Mutating a minibinder against an ABM domain-containing protein

A proline set within a helix is the most distinctive residue of this site on an ABM domain-containing protein from Alphaproteobacteria. Around it lie aromatic and charged side chains, on helices and nearby strands. All structures and binding outcomes here come from a model, and none has been measured.

Target sequence: MICRYAFFVGTVREGMDEAMRDYVMETMLPLWRRFDGAEQVRVLFGVEQDPDGDPIPLVLAISYQDEAAMNKALESPARYEAKELLPGFFERFLDGHLLHYVMEINSFEPDRS

Starting minibinder, 87 residues: SSMDIKLTPEQEKKAKKLSKKMYKRLLKEGKINPKITEKIFKQYFMAFLRQFIAKYPELADEVLENPEVQEEFYEMLIEYLKMFDLN

Backbone model:
Amino acid sequence: MICRYAFFVGTVREGMDEAMRDYVMETMLPLWRRFDGAEQVRVLFGVEQDPDGDPIPLVLAISYQDEAAMNKALESPARYEAKELLPGFFERFLDGHLLHYVMEINSFEPDRS
Amino acid sequence: SSMDIKLTPEQEKKAKKLSKKMYKRLLKEGKINPKITEKIFKQYFMAFLRQFIAKYPELADEVLENPEVQEEFYEMLIEYLKMFDLN
């Protein structure tokens, strides 16, 4: 399995944290959930980070069975609908930019006493 | 903030014409993914234009009318599109 991470890097505009989270969950997430072939959609909001790191208030993590499934999802109509919303999102909520990373998932259960 | 930038009706008309012209050029030069529609591109174009005007308010009419300023704007636009994975 693989995950495509979209890192929303930047500073949330003053007073906009709650409004940004609401917009993400109510408007953007329904589009992200419609990506063809997605196995799991996770929305991660920043809670705490190292003080010297670039600020990352939001991460979108979408998992796929393999690269072919991911490539199909990236061609979904919903993916292009989501791209249409991004300029408005950055104008309203985030002084920043986007970075993408595709990573291999290896998952394990924790040890239990 | 670039959200506070309001274009006059005349500026809006010129911006839409410039958006269409630059979209065609980007396609021809291979600088934009051909699956990105003109409608989607226009959203990015207008957002970037407002950011440019917010930073350089004295160039608001020049970017819409002056080819030399438009060439500089075009090069900046290419880098903006790369940031959003539109190339």
């Amino acid at each position: 399995m693989i995950c495509r991470y979209a890192f929303f890097v930047g500073t949330v505009r003053e007073g906009m944290d709650e409004a940004m989270r609401d917009y993400v969950m109510e408007t953007m997430l329904p589009l992200w959930r419609r990506f063809d072939g997605a196995e799991q959609v996770r929305v991660l909001f920043g809670v705490e980070q190292d003080p010297d790191g670039d600020p990352i208030p939001l991460v979108l993590a979408i998992s796929y069975q393999d690269e072919a499934a991911m490539n199909k999802a990236l061609e979904s109509p919903a993916r292009y609908e989501a791209k249409e919303l991004l300029p408005g999102f950055f104008e309203r909520f985030l002084d920043g930019h986007l970075l993408h990373y595709v990573m291999e998932i290896n998952s394990f259960e924790p040890d239990r006493s | 903030s670039s959200m506070d930038i309001k274009l006059t009706p005349e500026q809006e008309k010129k911006a839409k014409k410039l958006s269409k012209k630059m979209y065609k050029r980007l396609l021809k030069e291979g600088k934009i993914n051909p699956k990105i529609t003109e409608k989607i591109f226009k959203q990015y174009f207008m957002a970037f234009l407002r950011q440019f005007i917010a930073k350089y308010p004295e160039l608001a009419d020049e970017v819409l009318e002056n080819p030399e300023v438009q060439e500089e704007f075009y090069e900046m636009l290419i880098e903006y599109l790369k940031m959003f994975d539109l190339n």

The binder's second helix lies along target Y80, K83, E84, P87 and E91, while its C-terminal loop reaches target F90, R4 and R79. Each candidate is built on the baseline, the best design so far, and compared with it.

If you make S2Y/R50V/F84W in this binder, predicted binding stays about the same. In the C-terminal loop, W84 keeps target F90 and adds L86 and L98, while binder Y2 settles against target E91. However, V50 gives up the second helix's salt bridge to E91. Gains and losses may cancel, and the baseline stays.

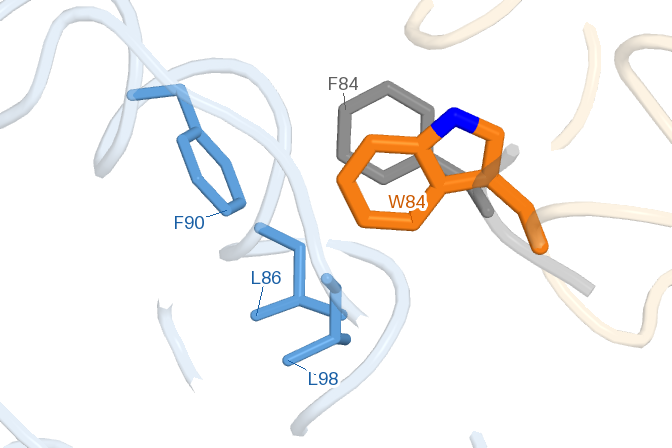
F84W beside target L86, F90 and L98, with the old side chain gray, the new one orange and target residues blue. The close-ups each come from a single predicted structure, whose polar contacts are dashed; the text goes by what most predictions agree on, which may be fewer bonds.

Variant A47L/F84D/D85E shows a predicted loss in affinity. The model cannot place it reliably, so explanations, as for any unplaced candidate, are inferences from the old contacts. Binder F84 lies against target F90, and aspartate is a poor partner for that ring, though the other two mutations may contribute.

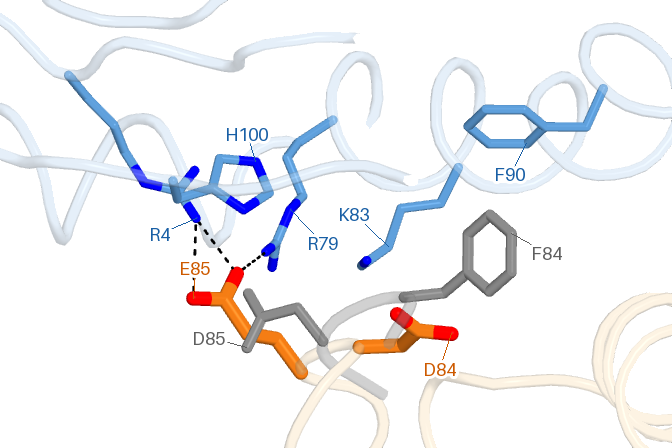
D85E and F84D with target R4, R79, K83, F90 and H100.

What K35F/R50Y/F84Y does, basically, is reduce predicted binding. No dependable complex emerges. Aromatic rings cannot reproduce the salt bridges from binder K35 and R50 to target E75 and E91, a plausible cost on this acidic stretch.

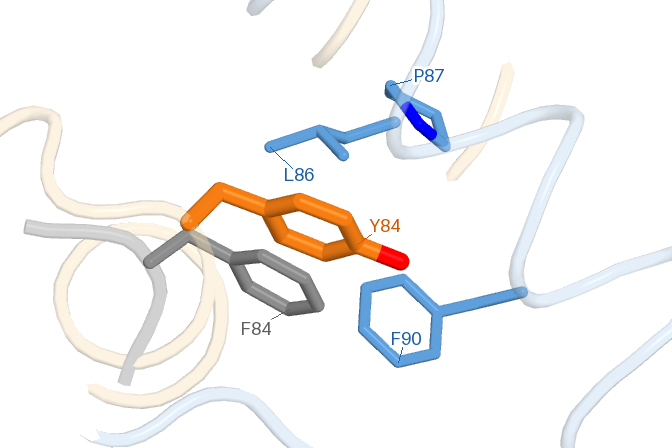
F84Y with target L86, P87 and F90.

Grafting A47N/R50T/F84M onto the baseline loosens its modelled grip. Its placement is uncertain, but both second-helix mutations alter residues facing target E91, and methionine takes away the ring that meets target F90.

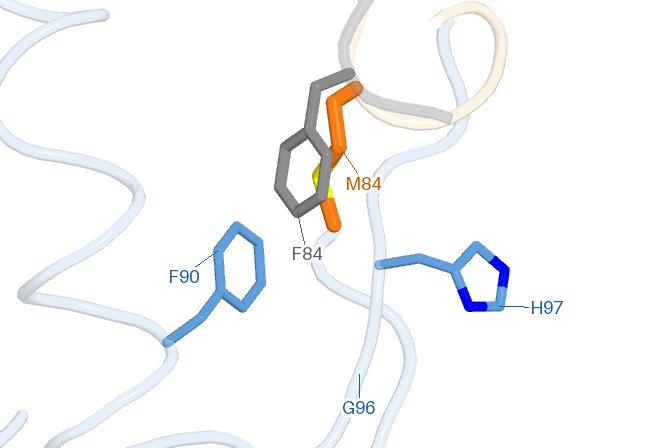
F84M with target F90, G96 and H97.

The predicted effect of M3F/K35S/F84Y on binding is negative. With no trustworthy arrangement to inspect, one suspect is binder S35, which lacks lysine's charge for target E75 and its long stem for Y80. The binder's contacts with target R92 and F90 could also be disturbed.

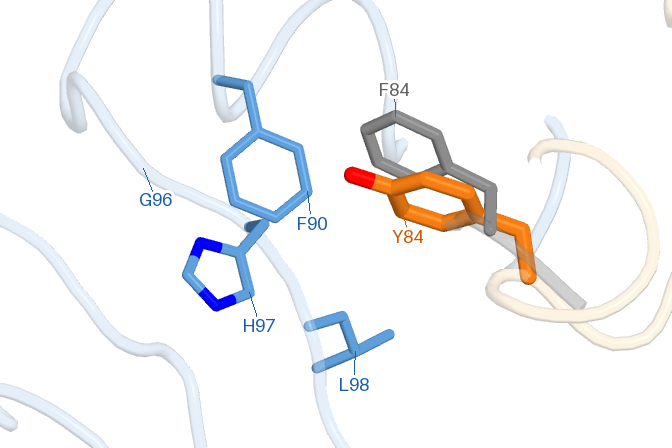
F84Y with target F90, G96, H97 and L98.

Candidate K21I/I40V/M83R is computed to be unfavorable for binding. It has no settled position. Binder K21 has no regular target partner, so likelier causes are shortening I40 against target Y80, or charging the fourth-helix residue that touches target H97.

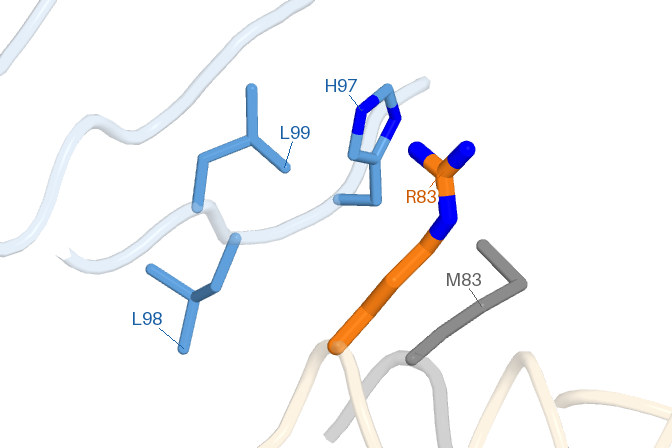
M83R with target H97, L98 and L99.

If you make S2N/I36F/M83K, predicted binding goes down. Binder I36 rests on target Y80 from a loop, where a rigid phenyl ring might not fit. The complex is unresolved, though, and the three mutations cannot be separated.

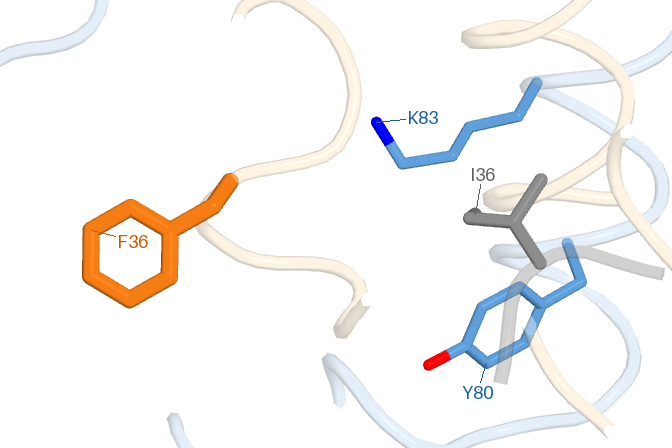
I36F overlaid on the earlier design's pose, with target Y80 and K83.

Variant K35L/K39R/Q43M comes out with lower computed affinity. Its docking is unclear. Leucine cannot keep the salt bridge to target E75, whereas arginine could in principle keep the one to E84. Methionine leaves a long side chain near target P87.

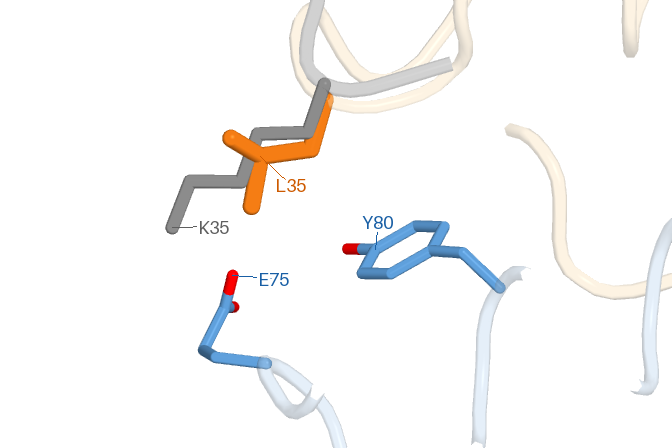
K35L with target E75 and Y80.

What S2Y/I40H/D85G does is weaken predicted binding. The model offers no firm geometry, but glycine deletes the carboxylate that pairs with target R4 and R79, and histidine puts a more polar group against target Y80.

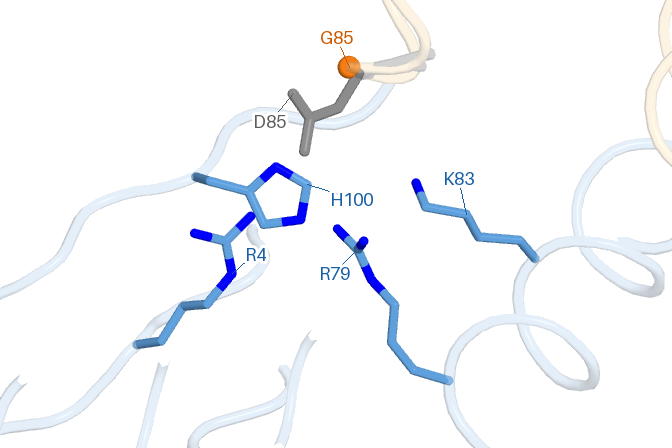
D85G overlaid on the earlier design's pose, with target R4, R79, K83 and H100.

Putting I40A alone onto the baseline loosens its predicted hold. This isolates a second-helix position: isoleucine leans on target Y80, and the alanine variant cannot be placed with confidence. A methyl group is probably too short to cover that ring.

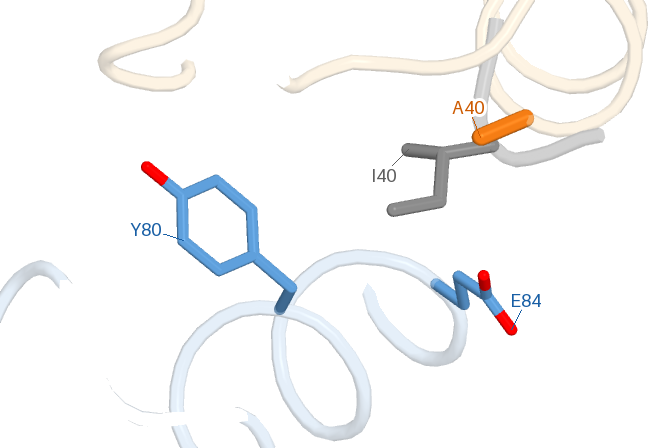
I40A with target Y80 and E84.

The effect of Q43A on predicted binding is strongly positive. Glutamine and alanine both only graze target E84 and P87, but binder K39 now packs against E84, while binder D85 loses its salt bridge to target R79. Those shifts hardly explain so large a gain. Possibly the small, helix-favoring alanine lets the second helix seat better and avoids burying a polar amide. Q43A joins the baseline.

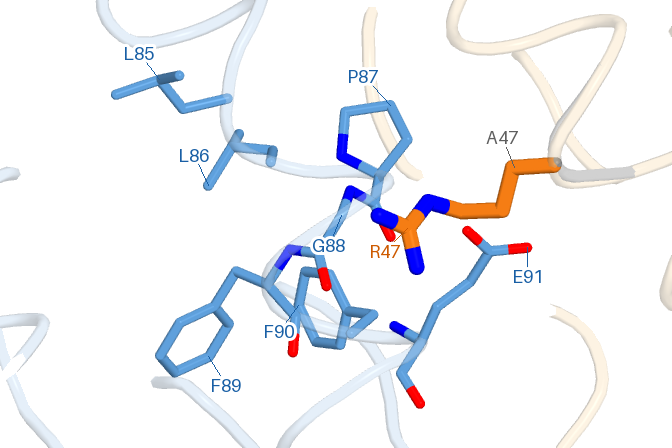
A47R overlaid on the earlier design's pose, with target L85, L86, P87, G88, F89, F90 and E91.

That overlay belongs to A47R/D85W/L86W, which precedes Q43A and is built on the starting design. It is computed to be unfavorable for binding, with no reliable placement. Tryptophan removes binder D85's salt bridges, and the added bulk at positions 47 and 86 may crowd the target near E91 and K83. Of these two candidates, only Q43A is carried forward.

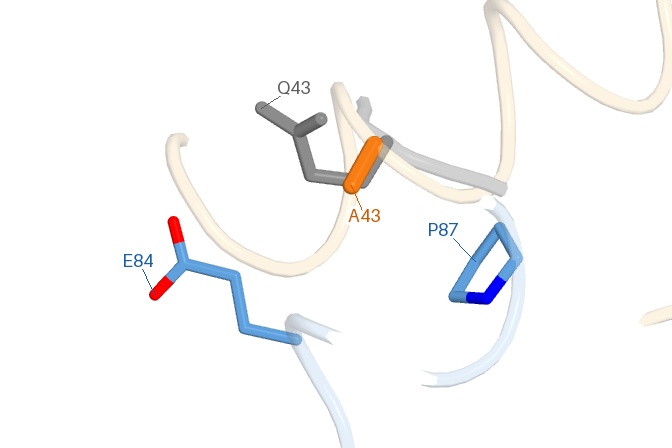
Q43A with target E84 and P87.

If you make K39N/I40R/Y44D in the new baseline, predicted binding drops sharply. No convincing complex remains. The mutations remove the charge paired with target E84, the hydrophobic cover on Y80, and the tyrosine that lies across target K83 and P87 while hydrogen bonding to the K83 backbone.

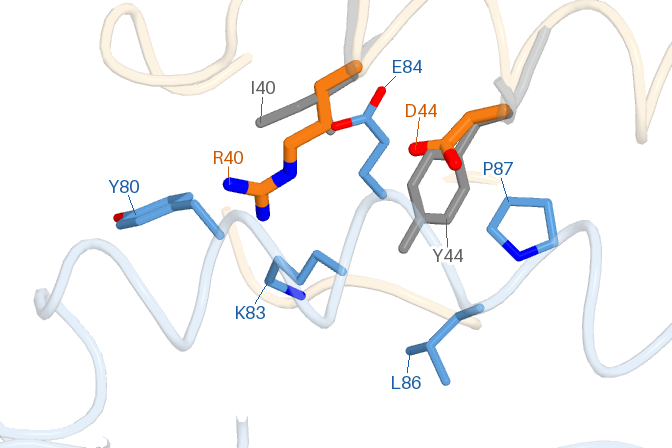
I40R and Y44D overlaid on the earlier design's pose, with target Y80, K83, E84, L86 and P87.

Variant S19R/K24E/M83K shows a predicted gain in affinity. Binder positions 19 and 24, in the first helix, stay off the target. Binder M83 has no lasting contact in this baseline, and the lysine only brushes target L98. The contacts do not explain the gain, and all three mutations are kept.

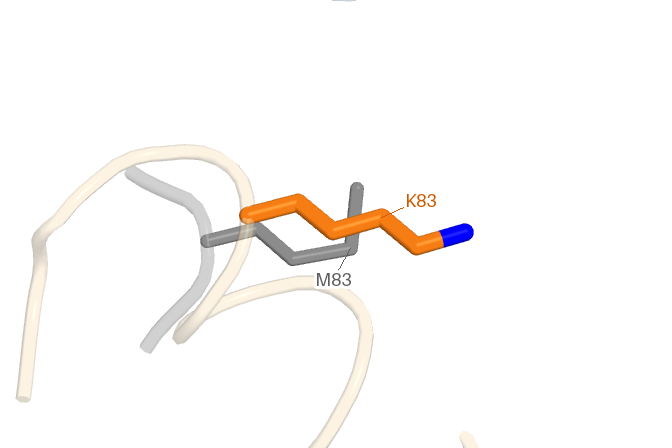
M83K, with no target residue close enough to draw.

What D61E does is leave predicted binding about as it was. This third-helix position keeps its charge and engages the target in neither form. The baseline retains D61.

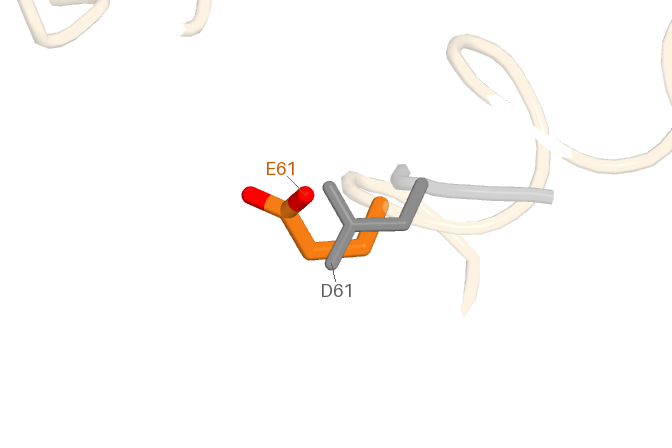
D61E, with no target residue near enough to show.

Grafting K35Y/R50H/D85Y onto the baseline greatly loosens its modelled grip. The binding mode becomes uncertain. The replaced residues form salt bridges to target E75, E91 and R4, so losing these widely spaced anchors together is a likely cause.

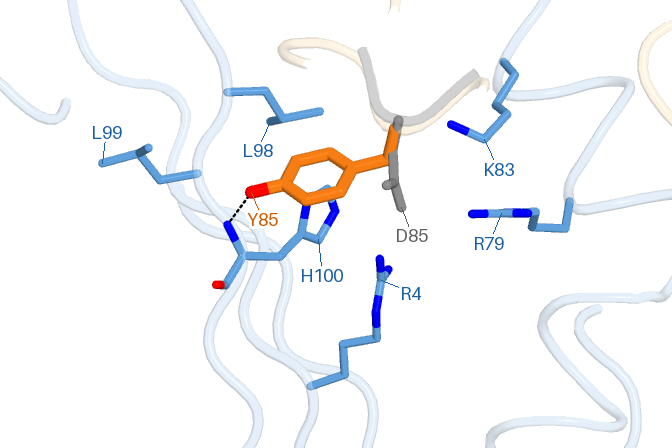
D85Y with target R4, R79, K83, L98, L99 and H100.

The predicted effect of A47E is strongly negative. Like alanine, the glutamate touches target P87, but it brings a negative charge close to target E91. Binder A43 gains contact with P87, while binder M3 loses target R92. Repulsion between the carboxylates is the simplest reading.

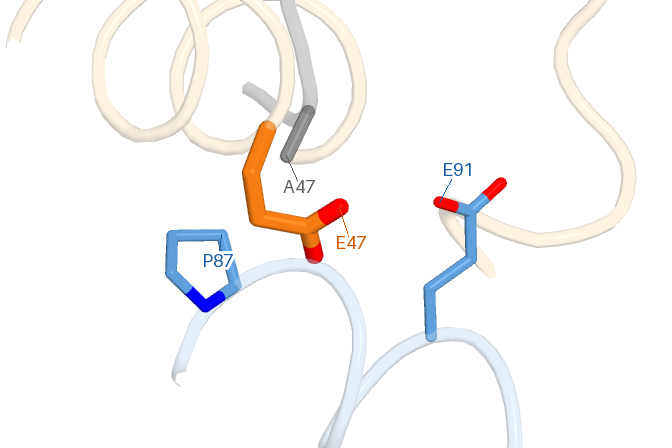
A47E with target P87 and E91.

Candidate S2T/I40V/Y44R is computed to be highly unfavorable for binding. It finds no clear placement. Valine trims the side chain against target Y80 and E84, and arginine replaces a ring with a positive charge beside target K83. Either could be costly.

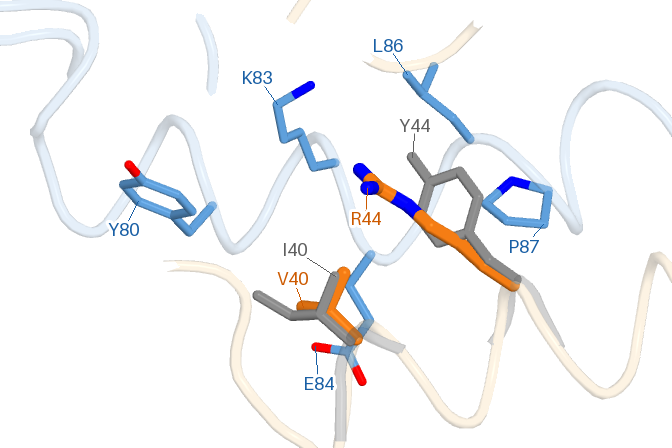
Y44R and I40V overlaid on the earlier design's pose, with target Y80, K83, E84, L86 and P87.

If you make N33P/V63L/L77F, predicted binding goes up. These positions, in a loop and the third and fourth helices, hold no steady target contact before or after. Elsewhere, binder I40, A43 and Q51 gain packing against target K83, E84 and E91 respectively, while target K83 loses its hydrogen bond to the binder F84 backbone and its contact with binder L86. A stiffer loop or repacked core may adjust the fit. All three mutations are kept.

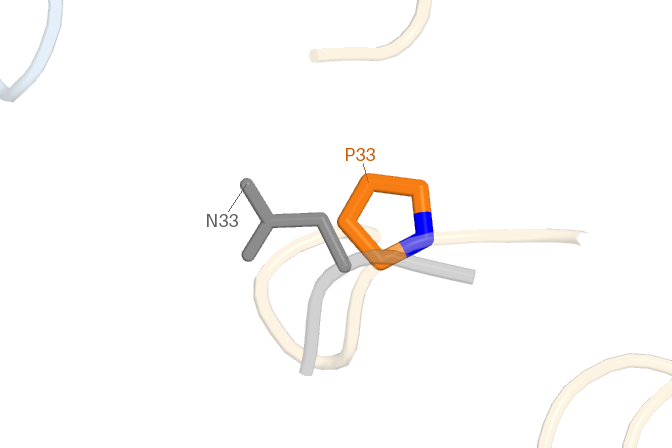
N33P, with no target residue close enough to draw.

The best design overall carries S19R/K24E/N33P/Q43A/V63L/L77F/M83K. Its interface is confidently modelled, and it is predicted to bind far better than the start.

Final sequence: SSMDIKLTPEQEKKAKKLRKKMYERLLKEGKIPPKITEKIFKAYFMAFLRQFIAKYPELADELLENPEVQEEFYEMFIEYLKKFDLN

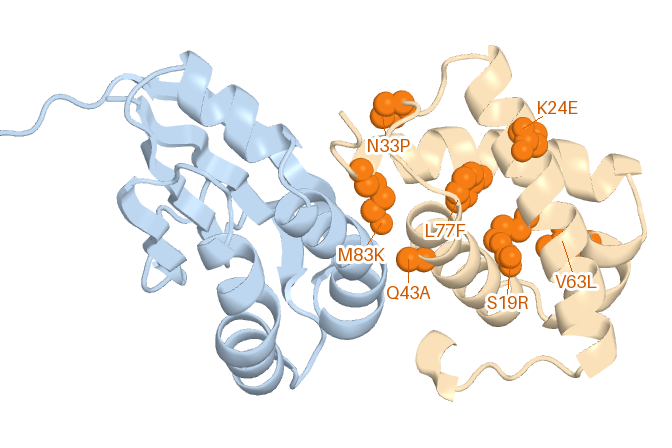
The final complex, with the target pale blue, the binder pale orange and side chains that differ from the start as orange spheres.

The predictions favor a binder helix fitted closely along the target from Y80 to E91. Binder position 40 wants a hydrophobic side chain like isoleucine for target Y80, and tyrosine at 44 suits target K83 and P87. Alanine is favored over glutamine at binder 43 and over glutamate at 47. Single mutations support the advice at 40, 43 and 47, while the rest relies on contacts and combined mutations.

Around that core, the predictions favor complementary charges: binder K35, K39 and R50 for target E75, E84 and E91, and binder D85 for target R4, with a hydrogen bond to H100. Phenylalanine at binder 84 covers target L86, P87 and F90, and tryptophan may be tolerated. Avoid shrinking binder I40, charging position 44, placing an acid beside target E91 or stripping several salt bridges at once. Positions away from the interface also deserve attention, since changes there can improve the predicted fit.